Substitutions in a Minibinder Directed at a Dehydrogenase

The target was a dehydrogenase from Alphaproteobacteria, with the sequence: MRYLCLVCFDGKQINTMPPAEWERLVRESAEYDRELQRLGHYVHAEALQSPDTATTVRMRNGKMSATDGPFAELKEQVAGFILIEAADLNEAMRIGANIPLARIGSVEVRPVMEF

The starting minibinder had the sequence: SRDEDRFIFRVYMRFFLQSVPNLPGKKLDERAEAILRIFDEEDFSPDFLPEAKKEFLELVKEFKEAQ

Predicted structure:
């Protein structure tokens, strides 16, 4: 069963992180992605550009509008996602909690609609 | 293998890109240097390592020029 892990954090926290801490986080994150791939959990993942590059578009009564920024202005913003294969929600939550960025932000785990 | 090398390279690019949009140039250089050290420690095939470094440094250059 597939689960989408939305990885969220405050970009300012990453930007001000001490260099040694940042390097350790990068190494741990890459090691974890290798492990997920080896175990058959890794489906696909992407990083997103900064939330200030986002545009929110709407269509109302046939009229399109576009507003700069994400649709929700939160301290922690979506920075990327990982699509995983897991047996159940409990396993998916364990995978999500062990994403290294979960230590400084949040990981929202949501089942993909099957069929 | 080249597929494994490409996977790991893309993983590092993903994490690097998450952390650069608002960095001042000095911190950007520090993080780029950390990635280069990491590449030297990875088990990249010999032909892939120079390619990975070249591709990464072009990305860093483009980002610095956009600031």
């Amino acid at each position: 069963m597939r689960y989408l892990c939305l990885v969220c954090f405050d970009g300012k926290q990453i930007n001000t992180m001490p260099p040694a801490e940042w390097e350790r986080l990068v190494r741990e994150s890459a090691e974890y992605d290798r492990e997920l791939q080896r175990l058959g959990h890794y489906v696909h993942a992407e990083a997103l550009q900064s939330p200030d590059t986002a545009t929110t578009v709407r269509m109302r009564n046939g009229k399109m509008s576009a507003t700069d920024g994400p649709f929700a202005e939160l301290k922690e913003q979506v920075a990327g996602f990982i699509l995983i294969e897991a047996a159940d929600l409990n396993e998916a939550m364990r995978i999500g909690a062990n994403i290294p960025l979960a230590r400084i932000g949040s990981v929202e785990v949501r089942p993909v609609m099957e069929f | 293998s080249r597929d494994e090398d490409r996977f790991i390279f893309r993983v590092y690019m993903r994490f690097f890109l998450q952390s650069v949009p608002n960095l001042p140039g000095k911190k950007l250089d520090e993080r780029a240097e950390a990635i280069l050290r990491i590449f030297d420690e990875e088990d990249f095939s010999p032909d892939f390592l120079p390619e990975a470094k070249k591709e990464f440094l072009e990305l860093v250059k483009e980002f610095k020029e956009a600031q």

The structures and effects described here are a model's predictions and have not been verified by measurement.

The first mutant had glutamate in place of Ala34 and was predicted to bind far more weakly than the starting design. Ala34, in the binder's second helix, had packed against target Glu23, and the mutant could not be placed reliably on the target. A larger, negatively charged side chain beside that glutamate probably brought both crowding and repulsion. The starting design remained the template, the best design so far and the basis for the next substitution.

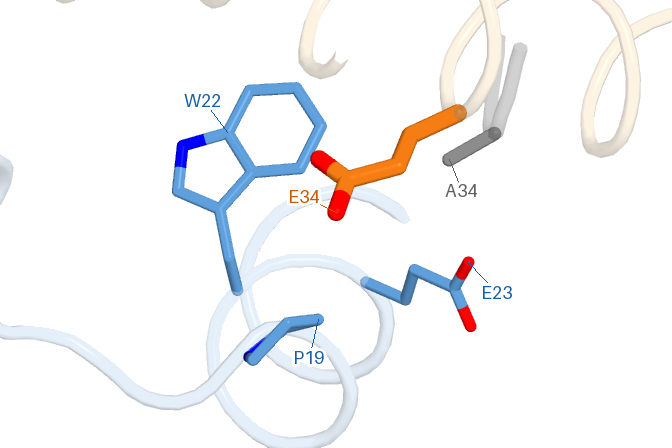
Glutamate in place of Ala34 near target Pro19, Trp22 and Glu23, with the old side chain gray, the new one orange and target residues blue, as in all the close-ups. Only one of the repeated predictions is pictured each time, with dashes for its possible hydrogen bonds; the text counts only contacts that most of the models share.

Modelling tyrosine in place of Ile8, in the first helix, suggested poorer binding. Isoleucine had packed against target Arg34; tyrosine kept that contact, reached Ala30 and hydrogen-bonded to Glu31. Elsewhere, binder Glu4 gained a salt bridge to target Arg34, but Phe16 lost its packing on target Trp22 and Ser19 its hydrogen bond to the same residue. The bulky ring may have shifted the helix, adding contacts at one end at the expense of the other. The template was retained.

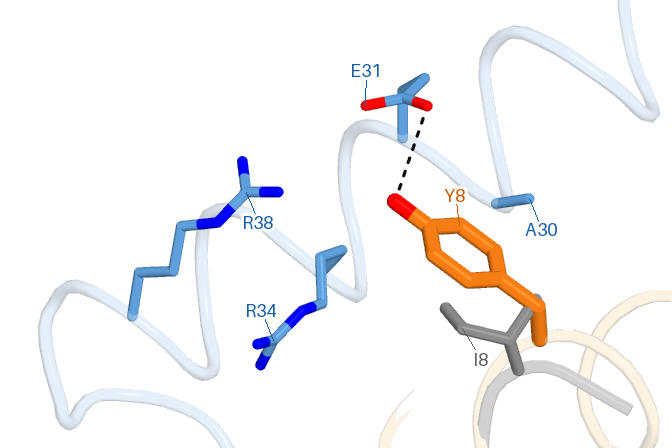
Tyrosine in place of Ile8, with target Ala30, Glu31, Arg34 and Arg38.

With alanine in place of Pro50, the binder was expected to hold the target much more loosely than the template did. Neither residue at this position in the third helix made steady contact with the target, yet the binder lost the packing of Phe16 and the hydrogen bond of Ser19 to target Trp22, along with the packing of Gln18 on target Phe9. Proline restricts the backbone and may have helped set the arrangement of the helices, although the contacts alone did not establish this. Pro50 was kept.

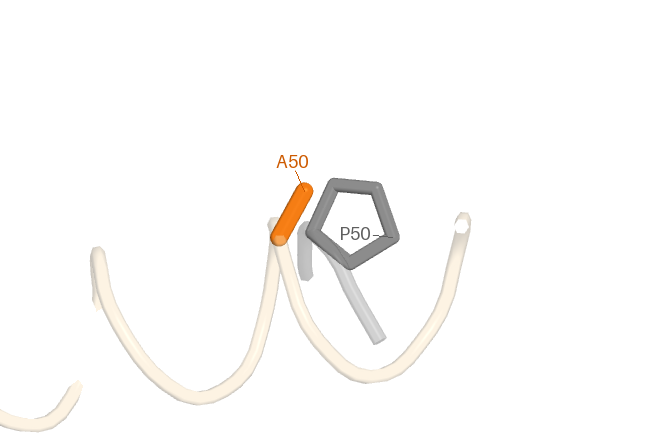
Alanine in place of Pro50, with no target residue close enough to be drawn.

Once tryptophan was put in place of Ile38, the predicted grip on the target became far weaker. Ile38, in the second helix, had lain against target Arg27, whereas the mutant had no dependable bound arrangement. The space between the helices of the two proteins probably suited a compact aliphatic group and could not take a large, rigid indole ring. The substitution was discarded.

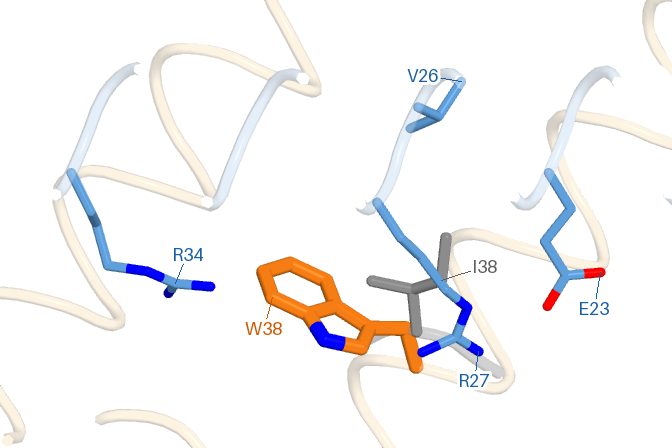
Tryptophan in place of Ile38, overlaid on the template's pose, with target Glu23, Val26, Arg27 and Arg34.

Following the introduction of phenylalanine in place of Tyr12, the modelled complex showed severely impaired binding. Both rings packed from the first helix against target Val26 and Ala30. Binder Phe15 gained contact with target Trp22, while Gln18 lost contact with target Phe9. These modest changes did not explain so large a penalty. The missing hydroxyl group evidently mattered, though no hydrogen bond from it to the target had been seen, and tyrosine was retained.

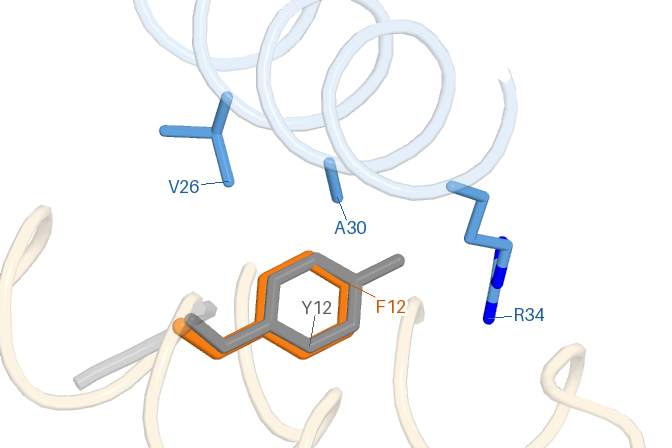
Phenylalanine in place of Tyr12, with target Val26, Ala30 and Arg34.

The mutant with leucine in place of Tyr12 was predicted to bind far more weakly than the template. The tyrosine's packing on target Val26 and Ala30 gave way to a complex too uncertain to describe. Leucine is hydrophobic but shorter, and has neither ring nor hydroxyl. Taken with the phenylalanine result, this implied that hydrophobic character alone was insufficient here. The template was unchanged.

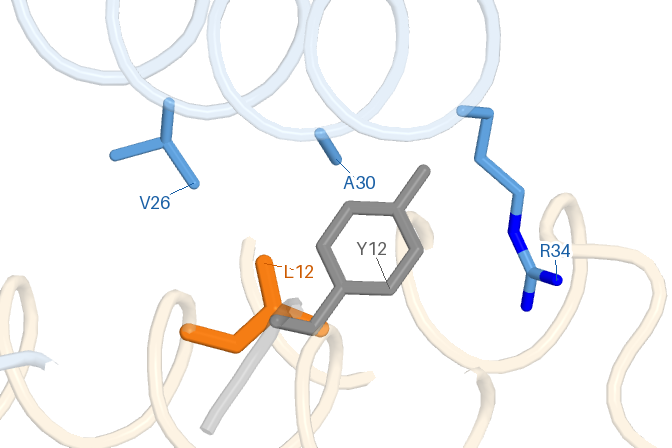
Leucine in place of Tyr12, with target Val26, Ala30 and Arg34.

Calculations on arginine in place of Phe15 pointed to much poorer binding. From the first helix, Phe15 had nestled among target Val26, Ser29, Asp33 and Leu101; with arginine, no convincing bound position emerged. Although Asp33 might have offered a charge partner, it already formed a salt bridge with binder Arg14. The likely cost was that of removing an aromatic anchor and burying a charge among nonpolar side chains. Phe15 stayed.

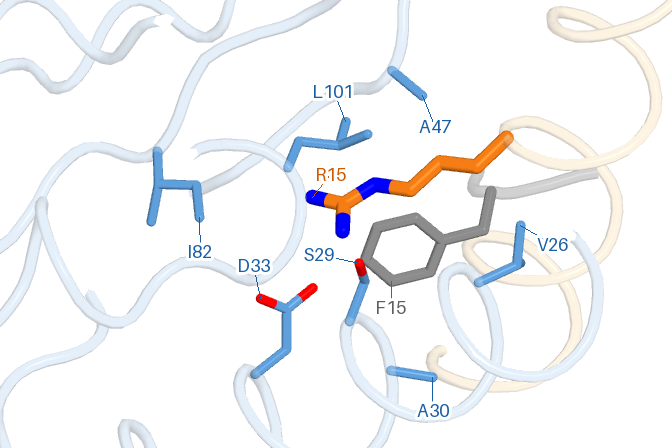
Arginine in place of Phe15, with target Val26, Ser29, Ala30, Asp33, Ala47, Ile82 and Leu101.

With alanine in place of Leu17, the binder was expected to hold the target more tightly than the template did. Neither side chain at this first-helix position touched the target steadily. However, binder Phe15 gained packing on target Trp22 and Leu25, and Ile8 on target Ala30, while Ala34 lost contact with target Glu23. The effect therefore seemed indirect: alanine is small and favors helices, and it may have let the first helix settle more closely against the target. This mutant became the template.

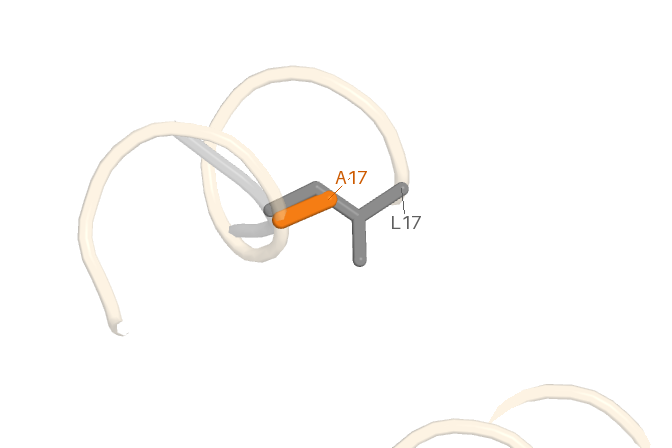
Alanine in place of Leu17, with no target residue close enough to be drawn.

Once glycine was put in place of Asn22, the computed grip was far looser than that of the new template. Asn22, in the loop between the first two helices, had only grazed target Asn15, Ser50 and Asp52, yet the mutant lacked a well-defined binding position. Such light contacts hardly accounted for the result. Glycine may instead have loosened a loop that positioned both helices. It was not carried forward.

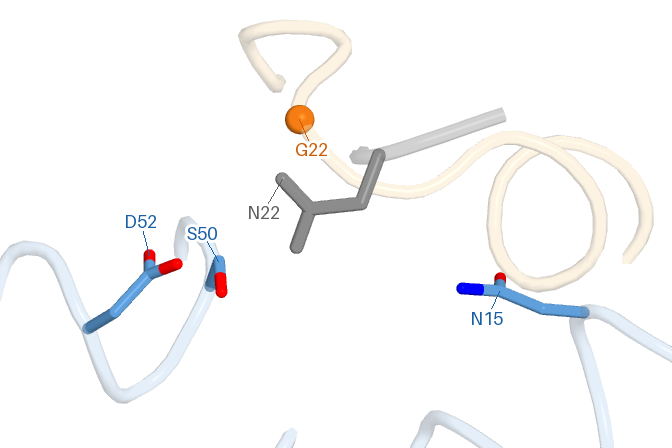
Glycine in place of Asn22, overlaid on the template's pose, with target Asn15, Ser50 and Asp52.

Following the introduction of threonine in place of Ile8, the modelled complex showed essentially unchanged binding. Isoleucine's packing on target Ala30 and Arg34 was exchanged for a hydrogen bond to Arg34, and binder Phe7 now also packed on that arginine. A small polar residue apparently served about as well as a hydrophobic one beside this charged side chain. With no clear gain, the template kept Ile8.

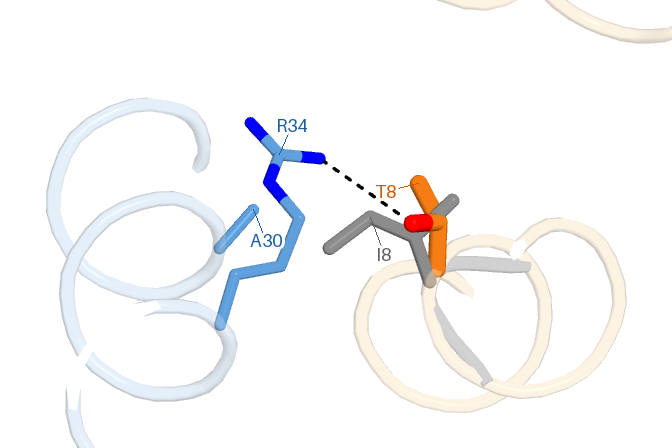
Threonine in place of Ile8, with target Ala30 and Arg34.

The mutant with leucine in place of Phe7 was predicted to bind more weakly than the template. Phe7, early in the first helix, had spanned target Asp33, Gln37 and Tyr42, but leucine reached only Tyr42. Binder Arg14 also lost its hydrogen bond to Tyr42 and its packing on target Ala45 and Glu46. New contacts, from Val11 to target Ser29 and from Gln18 to the backbone of target Leu48, did not compensate. The broad ring probably both covered this patch and helped keep Arg14 in position, and it was retained.

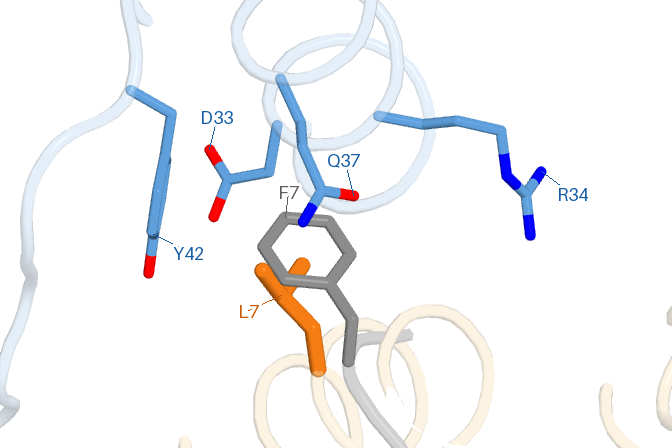
Leucine in place of Phe7, with target Asp33, Arg34, Gln37 and Tyr42.

Modelling lysine in place of Tyr12 suggested much poorer binding. Where tyrosine had covered target Val26 and Ala30, the mutant yielded no trustworthy interface. A flexible, charged side chain seemed ill suited to that nonpolar surface. Since phenylalanine and leucine had also fared badly, the position appeared to need the whole tyrosine, ring and hydroxyl together. The template stood.

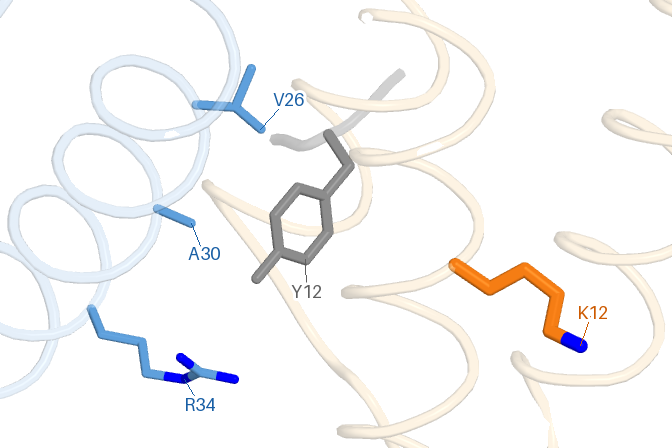
Lysine in place of Tyr12, overlaid on the template's pose, with target Val26, Ala30 and Arg34.

With methionine in place of Ile8, the binder was expected to hold the target about as tightly as the template did. Methionine preserved the packing on target Ala30 and Arg34. Farther away, contacts shifted: binder Lys27 traded a hydrogen bond to the backbone of target Asn15 for one to that of Met17, Ala34 regained target Glu23, and Ser19 and Ile38 drew away from target Ile14 and Val26, respectively. Position 8 thus seemed to tolerate small or flexible residues better than the bulky tyrosine. Isoleucine was kept.

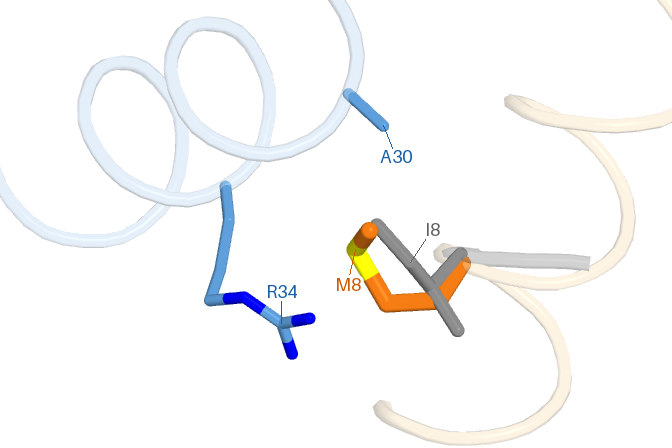
Methionine in place of Ile8, with target Ala30 and Arg34.

Once histidine was put in place of Phe7, the predicted grip weakened greatly. Instead of packing on target Asp33, Gln37 and Tyr42, histidine only brushed Tyr42, Ala45 and Glu46. As with leucine, binder Arg14 lost its hydrogen bond to Tyr42 and its contact with Ala45, and this time Ile8 also left target Ala30. Gains along the second helix did not offset these losses. A smaller, more polar ring apparently could not stand in for phenylalanine, which remained in the template.

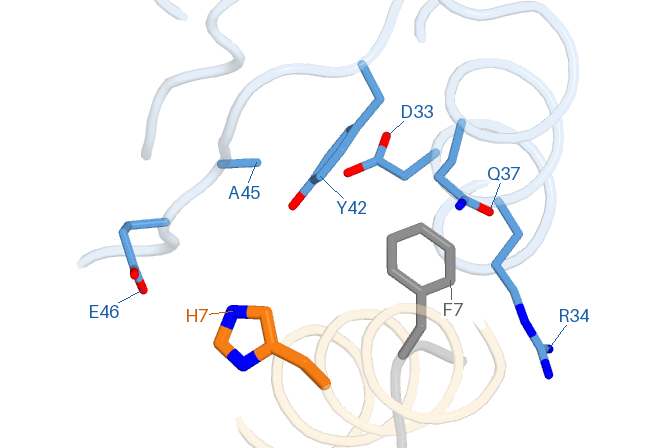
Histidine in place of Phe7, with target Asp33, Arg34, Gln37, Tyr42, Ala45 and Glu46.

Following the introduction of methionine in place of Gln18, the modelled complex showed improved binding. Near the end of the first helix, glutamine had packed on target Phe9 and Ala47; methionine packed on Ala47 and Ala79. These nonpolar residues lie on the target's strands. Methionine has a similar reach to glutamine but no amide to strip of water, which probably made it the better match. This mutant, which also carried Ala17, became the template.

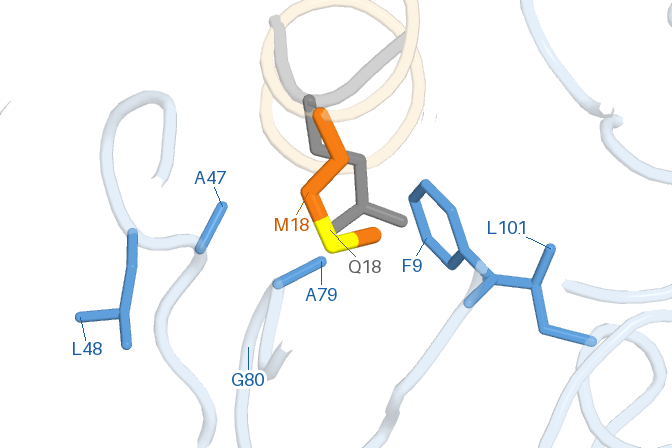
Methionine in place of Gln18, with target Phe9, Ala47, Leu48, Ala79, Gly80 and Leu101.

The mutant with methionine in place of Ile35 was predicted to bind about as well as the template. Ile35, in the second helix, had packed on target Trp22. Methionine kept this contact and extended to Val26, while binder Ala34 regained target Glu23. The added contacts brought no clear benefit, perhaps because a more flexible side chain costs more to immobilize. Ile35 was retained.

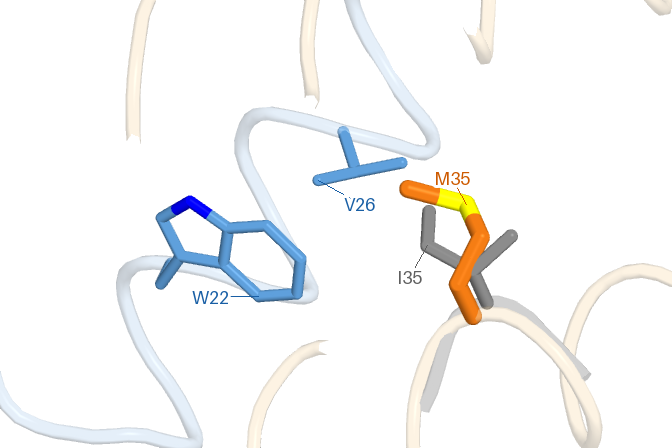
Methionine in place of Ile35, with target Trp22 and Val26.

The best design overall carried alanine in place of Leu17 and methionine in place of Gln18. It had a confidently modelled interface and was predicted to bind far better than the starting design. Its sequence was: SRDEDRFIFRVYMRFFAMSVPNLPGKKLDERAEAILRIFDEEDFSPDFLPEAKKEFLELVKEFKEAQ

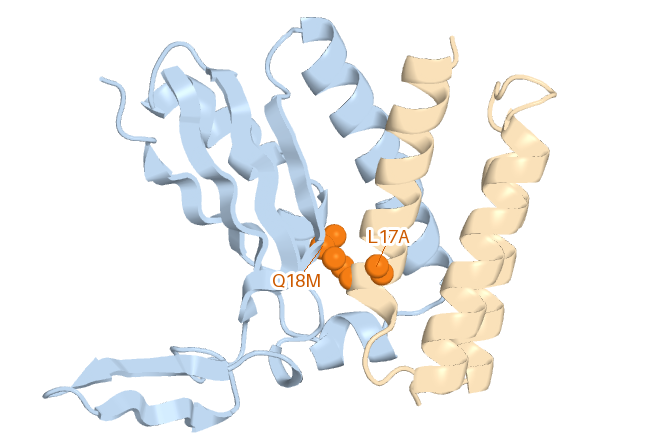
The final complex, with the target pale blue, the binder pale orange and the side chains that differ from the start as orange spheres.

The predictions favored a first helix bearing aromatic side chains: Phe7 against target Asp33, Gln37 and Tyr42; Tyr12, with its hydroxyl, over Val26 and Ala30; and Phe15 among Trp22, Leu25, Val26, Ser29 and Leu101. They also favored nonpolar methionine at position 18, against target Ala47 and Ala79, and alanine over leucine at position 17. Position 8 accepted isoleucine, threonine or methionine, and position 35, against target Trp22, either isoleucine or methionine. The modelled interface also included salt bridges from binder Arg14, Arg37, Glu41 and Glu42 to target Asp33, Glu23, Arg27 and Arg34, respectively, though these binder residues were never varied.

The predictions disfavored smaller or charged replacements for the aromatic residues, large rings at positions 8 and 38, and an acidic side chain at position 34, facing target Glu23. They also favored keeping binder Asn22 and Pro50, which appeared to matter despite making little or no contact with the target.